# Minibinder variants against an FeS cluster biogenesis protein

The target is an FeS cluster biogenesis domain-containing protein from Bacillota.

Target sequence: MIKLEISKEARDYILNNIDAITVESISMASCCGYSNEPVVFEYKPSAPEHYEEVIAGGIKVYVFKEGAVVAPGGARICLADNNSPFKWLNIEGLRYKDYFGGIPESD

Starting binder sequence: PKRFEIRLGKNTRLVIYFDENGNFVYDYEEGDLTVRIVIDKNGKIKVRIADPDSDVTYNVDTPEDVAELLKKKGVNKLYVIWKRYVGLLDQ

Predicted structure:
């Protein structure tokens, strides 16, 4: 079971806009390198068997489970805006292992 | 960066780059759905949303209007990616 918290601001944002969120591992590549990054999406996954379902603050959160590493204090979802006209959901305390050499893709 | 690639699962890919005319381009694929966002050097934005049944190009005034369009059209993965990474446009 993943230990997960949601800030008050993030919870308010989610409840006003959606009824489920999903944390995905996205692959990001440039000339400078490659990483797997956790990103919070505003949808319910089509293939839930690849995810752990967690209830946090009364919100159902789907967390992609392959390669997930949670910090000892758990993960936390917050609302971020970083000098952007947008607000987005950010997650801290979670990372994804790099499995380059032929790692099977998942949905 | 000159070229930046994001992948999610088997069928979702986004490439961000400058084209030969200096336009900033987002080329997005999700299965049969494609979305191309082109921002010219004057800041004019065109968004093409295409699937097997339709192919429509929108003229859009602001990055906020792009996000609204993506949400209305149900392009939910790109909607989140756009919001999170729009700050790259200021670099």
């Amino acid at each position: 079971m993943i230990k997960l918290e949601i800030s008050k601001e993030a919870r308010d944002y989610i409840l006003n806009n959606i009824d489920a969120i999903t944390v995905e591992s996205i692959s990001m590549a440039s000339c400078c390198g490659y990483s797997n990054e956790p990103v919070v999406f505003e949808y319910k996954p089509s293939a839930p068997e690849h995810y752990e379902e967690v209830i946090a603050g009364g919100i159902k959160v789907y967390v992609f489970k392959e390669g997930a590493v949670v910090a000892p204090g758990g993960a936390r979802i917050c609302l971020a805006d970083n000098n952007s006209p947008f607000k987005w959901l950010n997650i801290e305390g979670l990372r994804y292992k790099d499995y380059f050499g032929g790692i099977p893709e998942s949905d | 960066p000159k070229r930046f690639e994001i992948r999610l699962g088997k069928n979702t890919r986004l490439v961000i780059y400058f084209d030969e005319n200096g336009n900033f381009v987002y080329d997005y694929e999700e299965g049969d759905l494609t979305v191309r966002i082109v921002i010219d050097k004057n800041g004019k934005i065109k968004v093409r949303i295409a699937d097997p049944d339709s192919d429509v190009t929108y003229n859009v005034d602001t990055p906020e209007d792009v996000a609204e369009l993506l949400k209305k059209k149900g392009v939910n993965k790109l909607y989140v990616i756009w919001k999170r990474y729009v700050g790259l446009l200021d670099q």

All structures and binding outcomes described here are computed predictions, not measurements.

## The binder's first strand and its surroundings

In step 1, F4H/L8Y/E64Q is predicted to make the binder less potent than the starting design, which remains the running best. Binder F4 lies against target M28 and S30, whereas histidine only grazes target A29. Binder Y8 keeps target I26 and F41 but loses E24, and binder Q64 keeps target F86 but loses P85. Packing thins at every mutated site, so any of them could contribute.

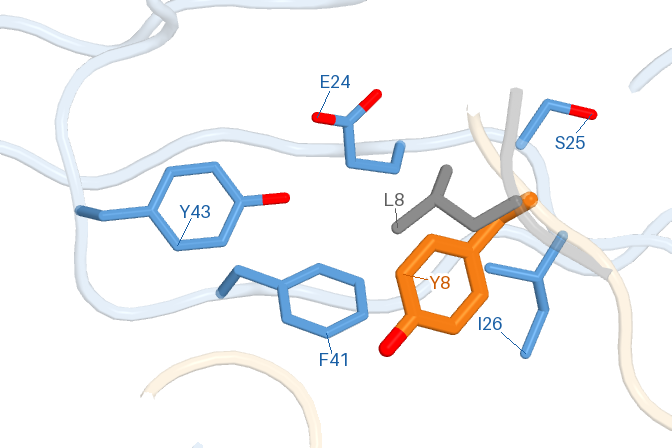
L8Y beside target E24, I26 and F41, with the old side chain in gray, the new one in orange and target residues in blue. The close-ups each come from a single predicted structure, whose polar contacts are dashed; the text follows the consensus of the predictions, so the two can differ.

With L8P/K10D applied in step 2, modelled binding is reduced. Proline retains little of the leucine's contact with target I26 and F41, and it lacks the backbone NH that normally supports a strand. Binder K10 rests against target E105, while aspartate makes no lasting contact, possibly because the like charges repel.

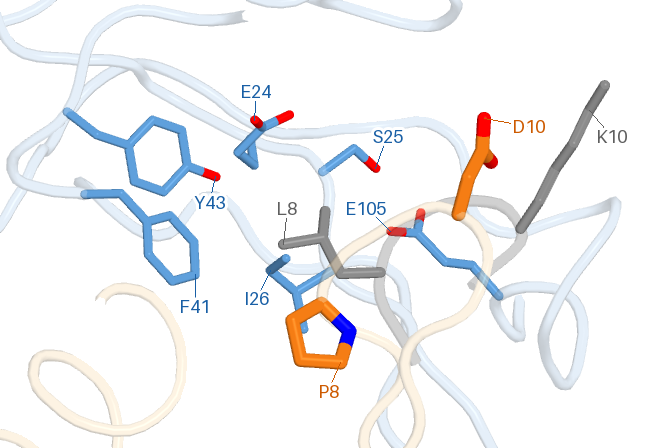
L8P and K10D with target E24, I26, F41 and E105.

In step 3, the R3E/L8F/R84F mutations compromise predicted affinity. Binder position 3 stays peripheral, and F8 loses target E24. Phenylalanine at binder position 84 still meets target W88 but gives up V39 and the hydrogen bond to N90. Binder I6 and Y85 also leave target M28, and a new contact between binder Q91 and target N82 apparently does not compensate.

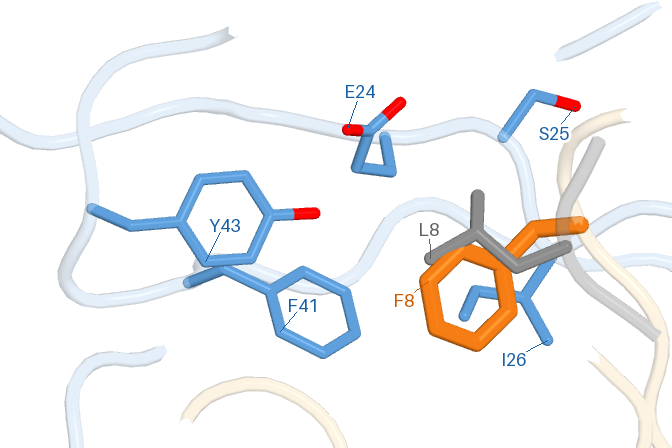
L8F near target E24, I26 and F41.

Computed binding strength for the L8Y/K77L/V80I variant in step 4 is lower than for the running best. Binder Y8 hydrogen-bonds to target E24 but leaves F41, binder L77 shifts from target Y43 to F41, and I80 keeps the valine's partners. The cost may lie with unchanged neighbours: binder I81 loses target F41, and binder R84 loses target V39 and its hydrogen bond to N90.

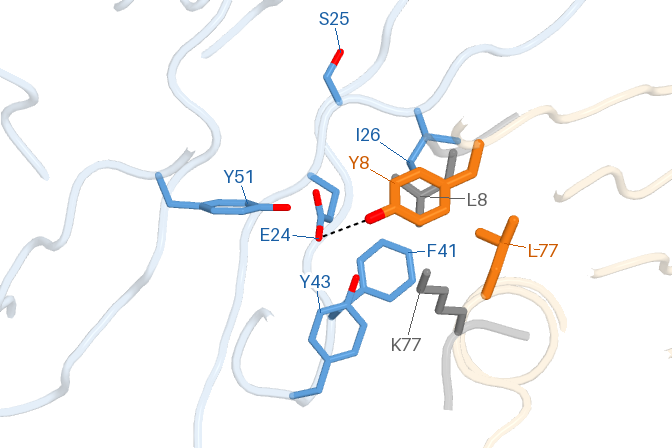
L8Y and K77L among target E24, I26, F41 and Y43.

## The helices and strand around target F41 to Y43

In step 5, P63K/N76L is predicted to render the binder far more potent, and this variant becomes the running best. Position 76, in the binder's second helix, touches target Y43 before and after, but leucine offers the aromatic ring a nonpolar surface in place of a polar amide. In the first helix, K63 has less contact with target F86 than proline does. Better hydrophobic packing is a plausible reason for the gain, although neither mutation is tested alone.

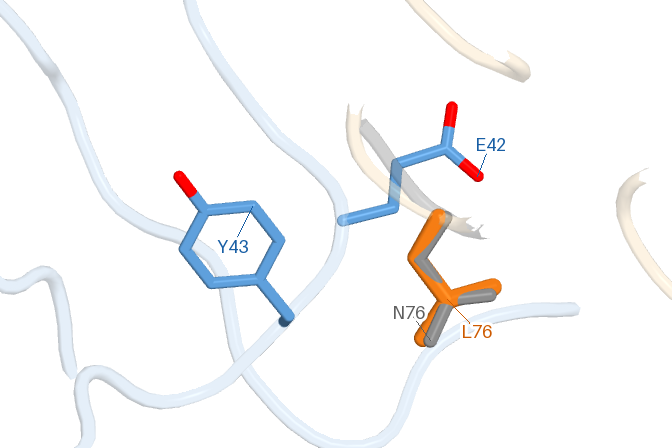
N76L next to target E42 and Y43.

With R7L/V80I applied in step 6, predicted binding is about maintained, and the mutations are not carried forward. Binder position 7 hydrogen-bonds to target S27 through the backbone, which leucine can do as well as arginine. Binder I80 sits on target F41 and E42 as valine does, and an added contact from binder K77 to target F41 brings no evident benefit.

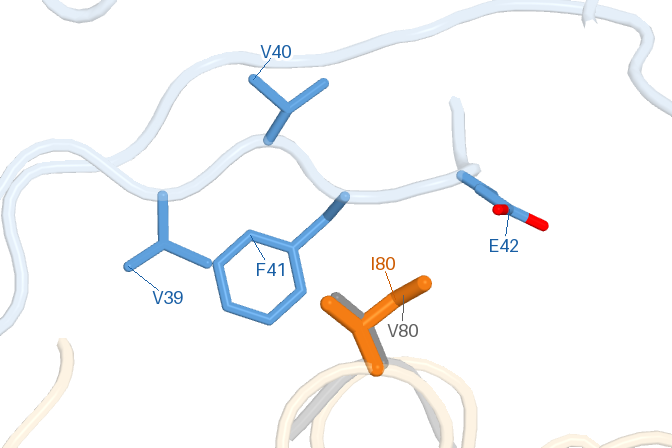
V80I alongside target V39, V40, F41 and E42.

The R7I/Y79T mutations in step 7 severely compromise modelled affinity. Binder I7 keeps the backbone bond to target S27 and adds packing there. Threonine loses the faint contacts of binder Y79 with target Y13 and E42, while binder K83 loses its hydrogen bond and salt bridge to those same residues. Binder L8 also leaves target E24. The tyrosine may help position K83, and so matter more than its own contacts suggest.

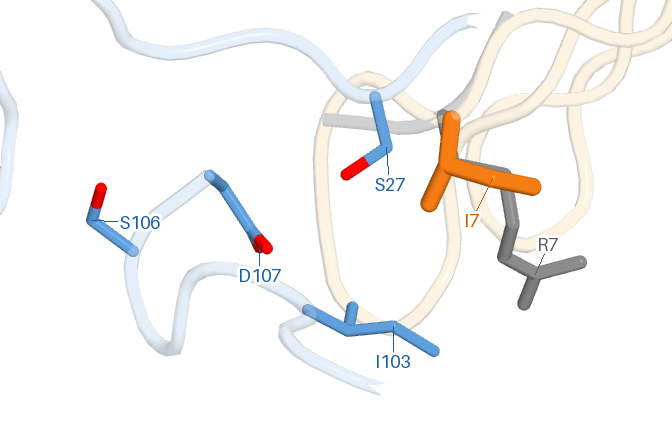
R7I with target S27, I103, S106 and D107.

In step 8, expected binding strength for K71E/L76F is far lower than for the running best. Phenylalanine at binder position 76 only brushes target F41 and Y43, where leucine sits firmly on Y43, suggesting that shape matters here as well as hydrophobicity. The charge reversal at binder position 71 removes a light contact with target N17 and may share in the loss.

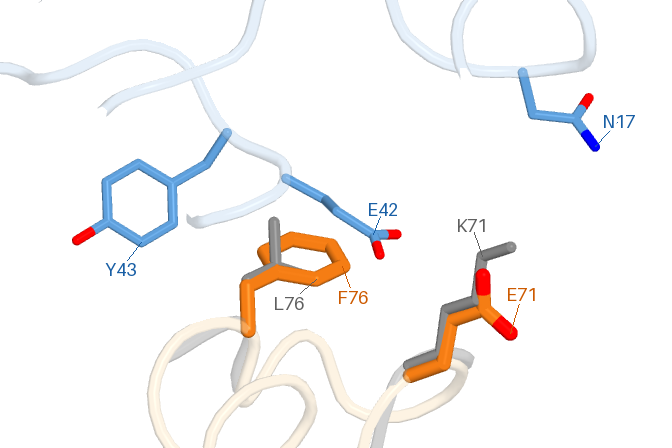
L76F and K71E with target N17, E42 and Y43.

In step 9, E64I/K77W/Y79N is predicted to leave the binder far less potent. The variant cannot be placed reliably on the target, so its contacts are unknown. In the running best, binder E64 meets target P85 and F86, and binder K77 meets target Y43. Crowding by tryptophan and the removal of binder Y79 are possible causes.

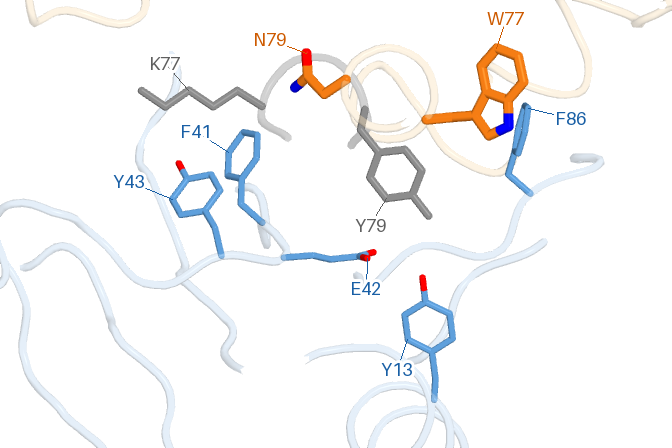
K77W and Y79N laid onto the earlier design's pose, near target Y13, F41, E42 and Y43.

## The strand pairing and the helix face over target F41

With L8I/T12L/D90N applied in step 10, computed binding is reduced. Binder I8 retains target E24, I26 and F41, and binder positions 12 and 90 have no persistent contact in either form. Binder K77 even gains target F41. The contacts do not explain this result.

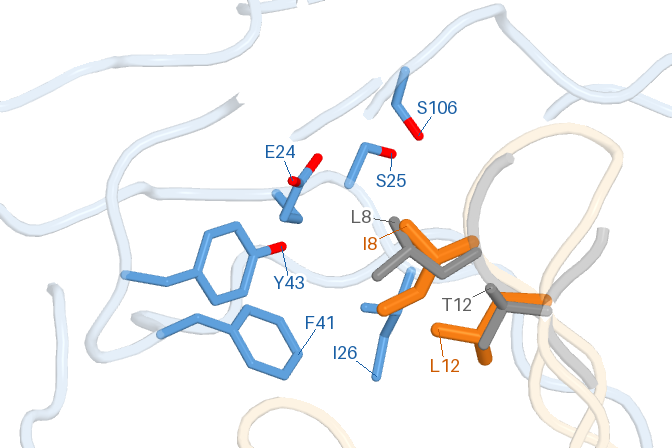
L8I and T12L near target E24, I26, F41 and S106.

The R3L/I6L/V80S mutations in step 11 lower predicted affinity. Binder L3 loses the arginine's glancing contacts with target A29 to C31, while binder L6 keeps target I26 and M28. Serine at binder position 80 hydrogen-bonds to the backbone of target E42 but no longer packs against that residue, and binder L8 loses target F41. The polar bond may be a poor exchange for nonpolar coverage.

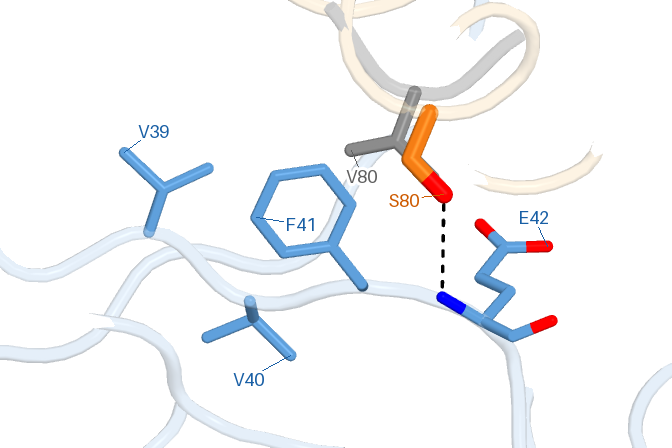
V80S beside target V39, V40, F41 and E42.

Modelled binding strength for F4L/K77T/V86A in step 12 is roughly level with the running best, which stays in place. Binder position 4 trades target S30 for M28, and position 77 trades target Y43 for F41. Binder A86 does not reach target F86 as valine does. These sites appear tolerant, although gains and losses could be cancelling.

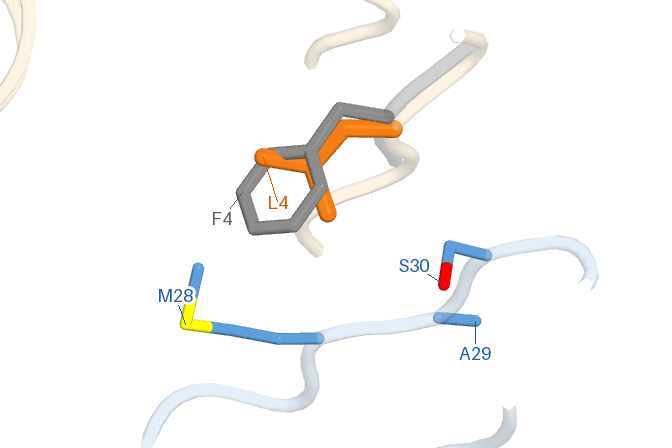
F4L against target M28, A29 and S30.

In step 13, R7H/L8T is expected to make the binder less potent. Binder H7 preserves the backbone pairing with target S27. Binder T8 gains a hydrogen bond to the backbone of target S25 and keeps I26, but loses E24 and F41. A short polar side chain probably covers too little of this patch.

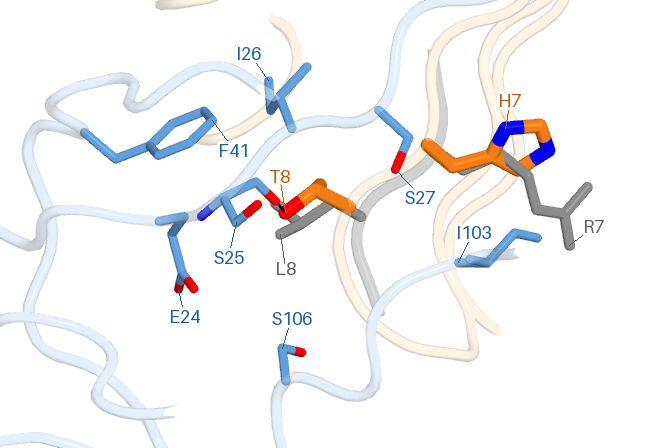
L8T and R7H with target E24, S25, I26, S27 and F41.

## The second helix and first strand around target E37 and I26

With P1S/I81L applied in step 14, predicted binding is enhanced, and both mutations pass into the running best. Binder position 1 stays clear of the target, and L81 lies on target F41 as isoleucine does. The new contacts appear further along the helix, where binder R84 forms a salt bridge and binder Y85 a hydrogen bond with target E37. Leucine generally suits helices better than the beta-branched isoleucine and may help seat this segment, though an effect of P1S is not excluded.

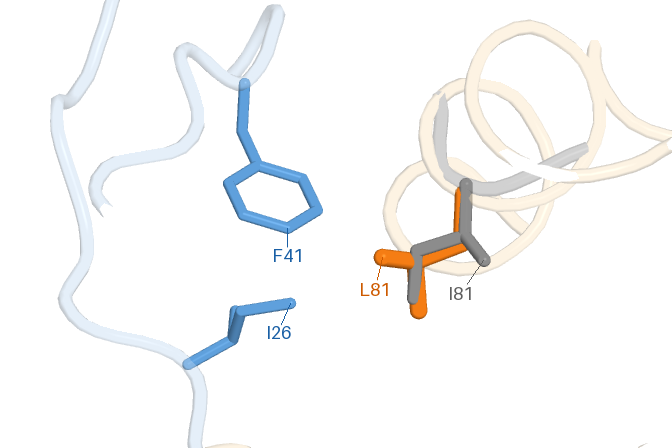
I81L with target I26 and F41.

The I6Y/R7V mutations in step 15 leave computed affinity about unchanged and are not retained. Binder Y6 still covers target I26 and M28, and binder V7 keeps the backbone bond to target S27 while touching I103. Binder K77 gains target F41, but binder Y85 loses target I26 and M28, so packing seems mainly to be redistributed.

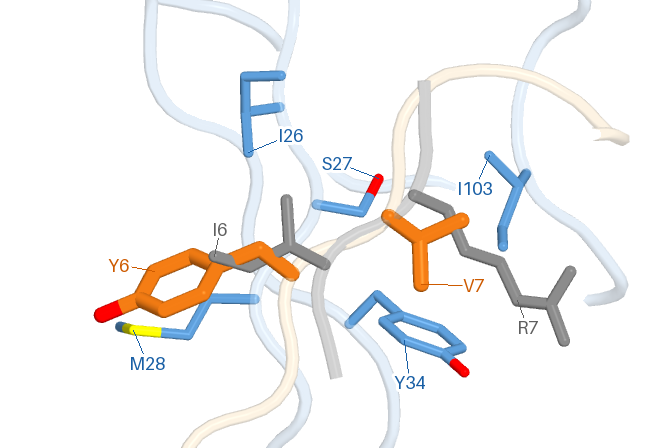
R7V and I6Y near target I26, S27, M28 and I103.

In step 16, predicted binding strength for E5K/R84E is far below that of the running best, and no dependable binding geometry emerges. Binder R84 normally pairs with target E37 and leans on W88, so a glutamate would probably replace attraction with repulsion. Binder E5 bonds to target A29 through its backbone, which makes its charge a less obvious cause, but the effects are not separated.

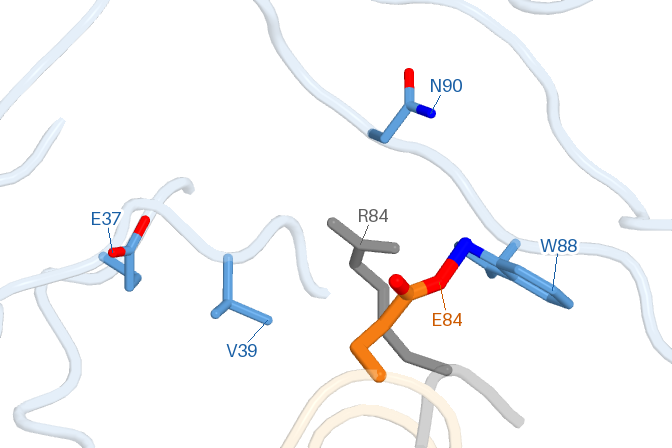
R84E with target E37, V39, W88 and N90.

In step 17, L8K/K77A/V80I is predicted to render the binder more potent, and the variant becomes the running best. Binder K8 keeps the leucine's packing against target E24, I26 and F41 and adds a hydrogen bond to Y43, as suits a long aliphatic chain with a polar tip. Binder A77 contacts target F41 instead of Y43, perhaps making room for that tip, while I80 keeps the valine's partners. Elsewhere, binder L88 gains target M28, binder I6 and Y85 lose target I26, and binder K63 loses target F86. The gain belongs to the combination.

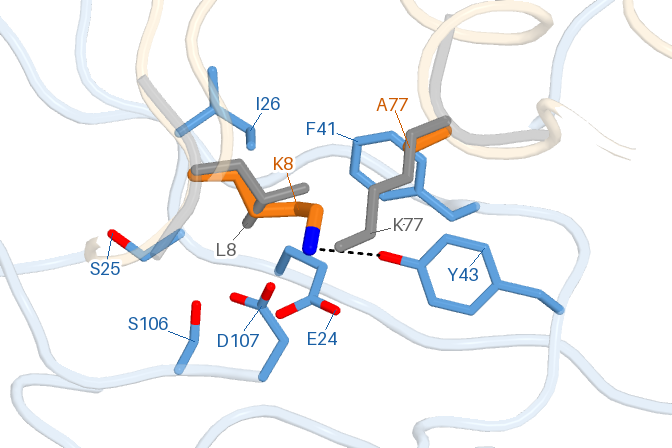
L8K and K77A among target E24, I26, F41 and Y43.

With A77M/Y79H/R84Y applied in step 18, modelled binding is greatly reduced. Binder Y84 keeps target V39 and W88 and hydrogen-bonds to the backbone of V40 and L89, but the salt bridge to target E37 disappears, as does the bond from binder Y85. Binder M77 reaches target F41 and Y43, and may displace binder K8, which loses both. Binder H79 only skims target E42, and binder W82 gains target F86. The new contacts apparently do not make up for those lost.

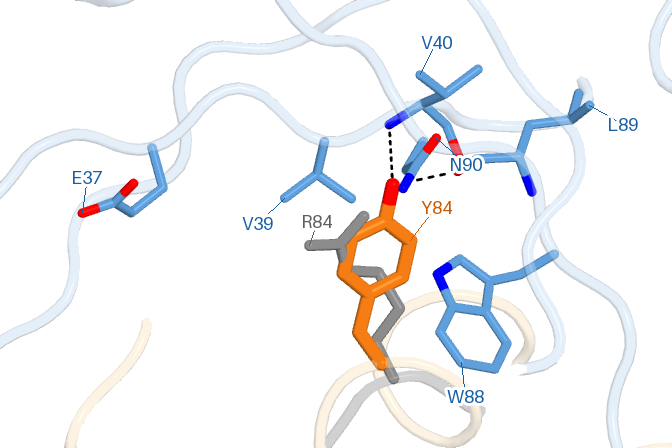
R84Y beside target E37, V39, V40, W88 and L89.

The E5D/L81S mutations in step 19 sharply compromise predicted affinity, and the modelled complex is too uncertain for contacts to be assigned. Serine would remove the hydrophobic surface that binder L81 presents to target F41. Aspartate, a poor strand former, could also disturb the backbone pairing with target A29.

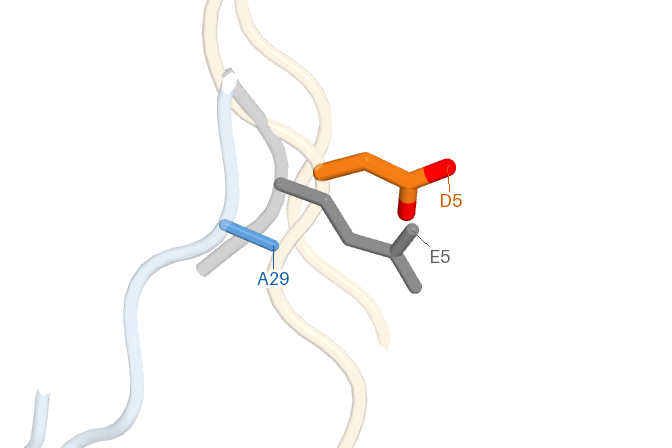
E5D laid onto the earlier design's pose, next to target A29.

## The whole interface

The best design overall is the step 17 variant, P1S/L8K/P63K/N76L/K77A/V80I/I81L relative to the start. It is predicted to bind far better than the starting design, and its interface is modelled with confidence.

Final binder sequence: SKRFEIRKGKNTRLVIYFDENGNFVYDYEEGDLTVRIVIDKNGKIKVRIADPDSDVTYNVDTKEDVAELLKKKGVLALYILWKRYVGLLDQ

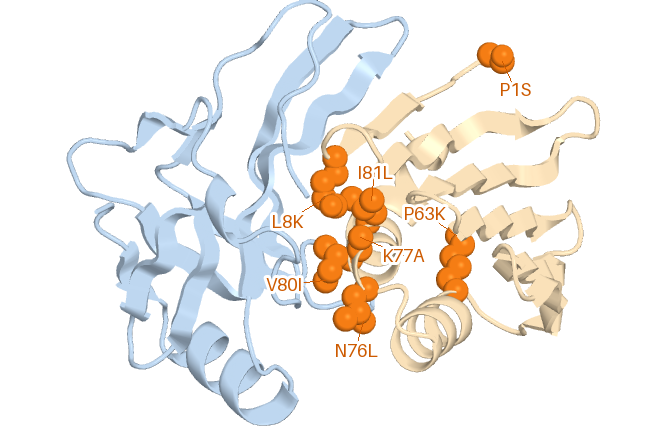
The final complex, with the target in pale blue, the binder in pale orange and side chains that differ from the start as orange spheres.

The predictions favor a binder that pairs a strand with the target and lays a helix across its aromatic residues. Because mutations are always combined, preferences at single positions are inferences. Binder positions 5 and 7 bond through their backbones to target A29 and S27, and position 7 keeps this bond with varied side chains. Positions 4 and 6 accept aliphatic or large aromatic residues near target M28. Position 8 does best when it spans target E24, I26 and F41, with leucine or, alongside A77 and I80, a lysine that also reaches target Y43.

On the second helix, the favored residues are aliphatic: leucine at 76 against target Y43, and alanine at 77, valine or isoleucine at 80 and leucine at 81 around target F41. Polar contacts border this patch, with binder R84 and Y85 engaging target E37, and binder K83 bonding to target Y13 and the backbone of K87. Binder E64, A67 and K83 cover target F86.

The predictions argue against aromatic residues, proline or beta-branched residues at binder position 8, phenylalanine at 76, and serine at 80 or 81. They also favor keeping binder E5, Y79 and R84, since every variant that replaces one of them is predicted to bind less well, even when it gains new hydrogen bonds.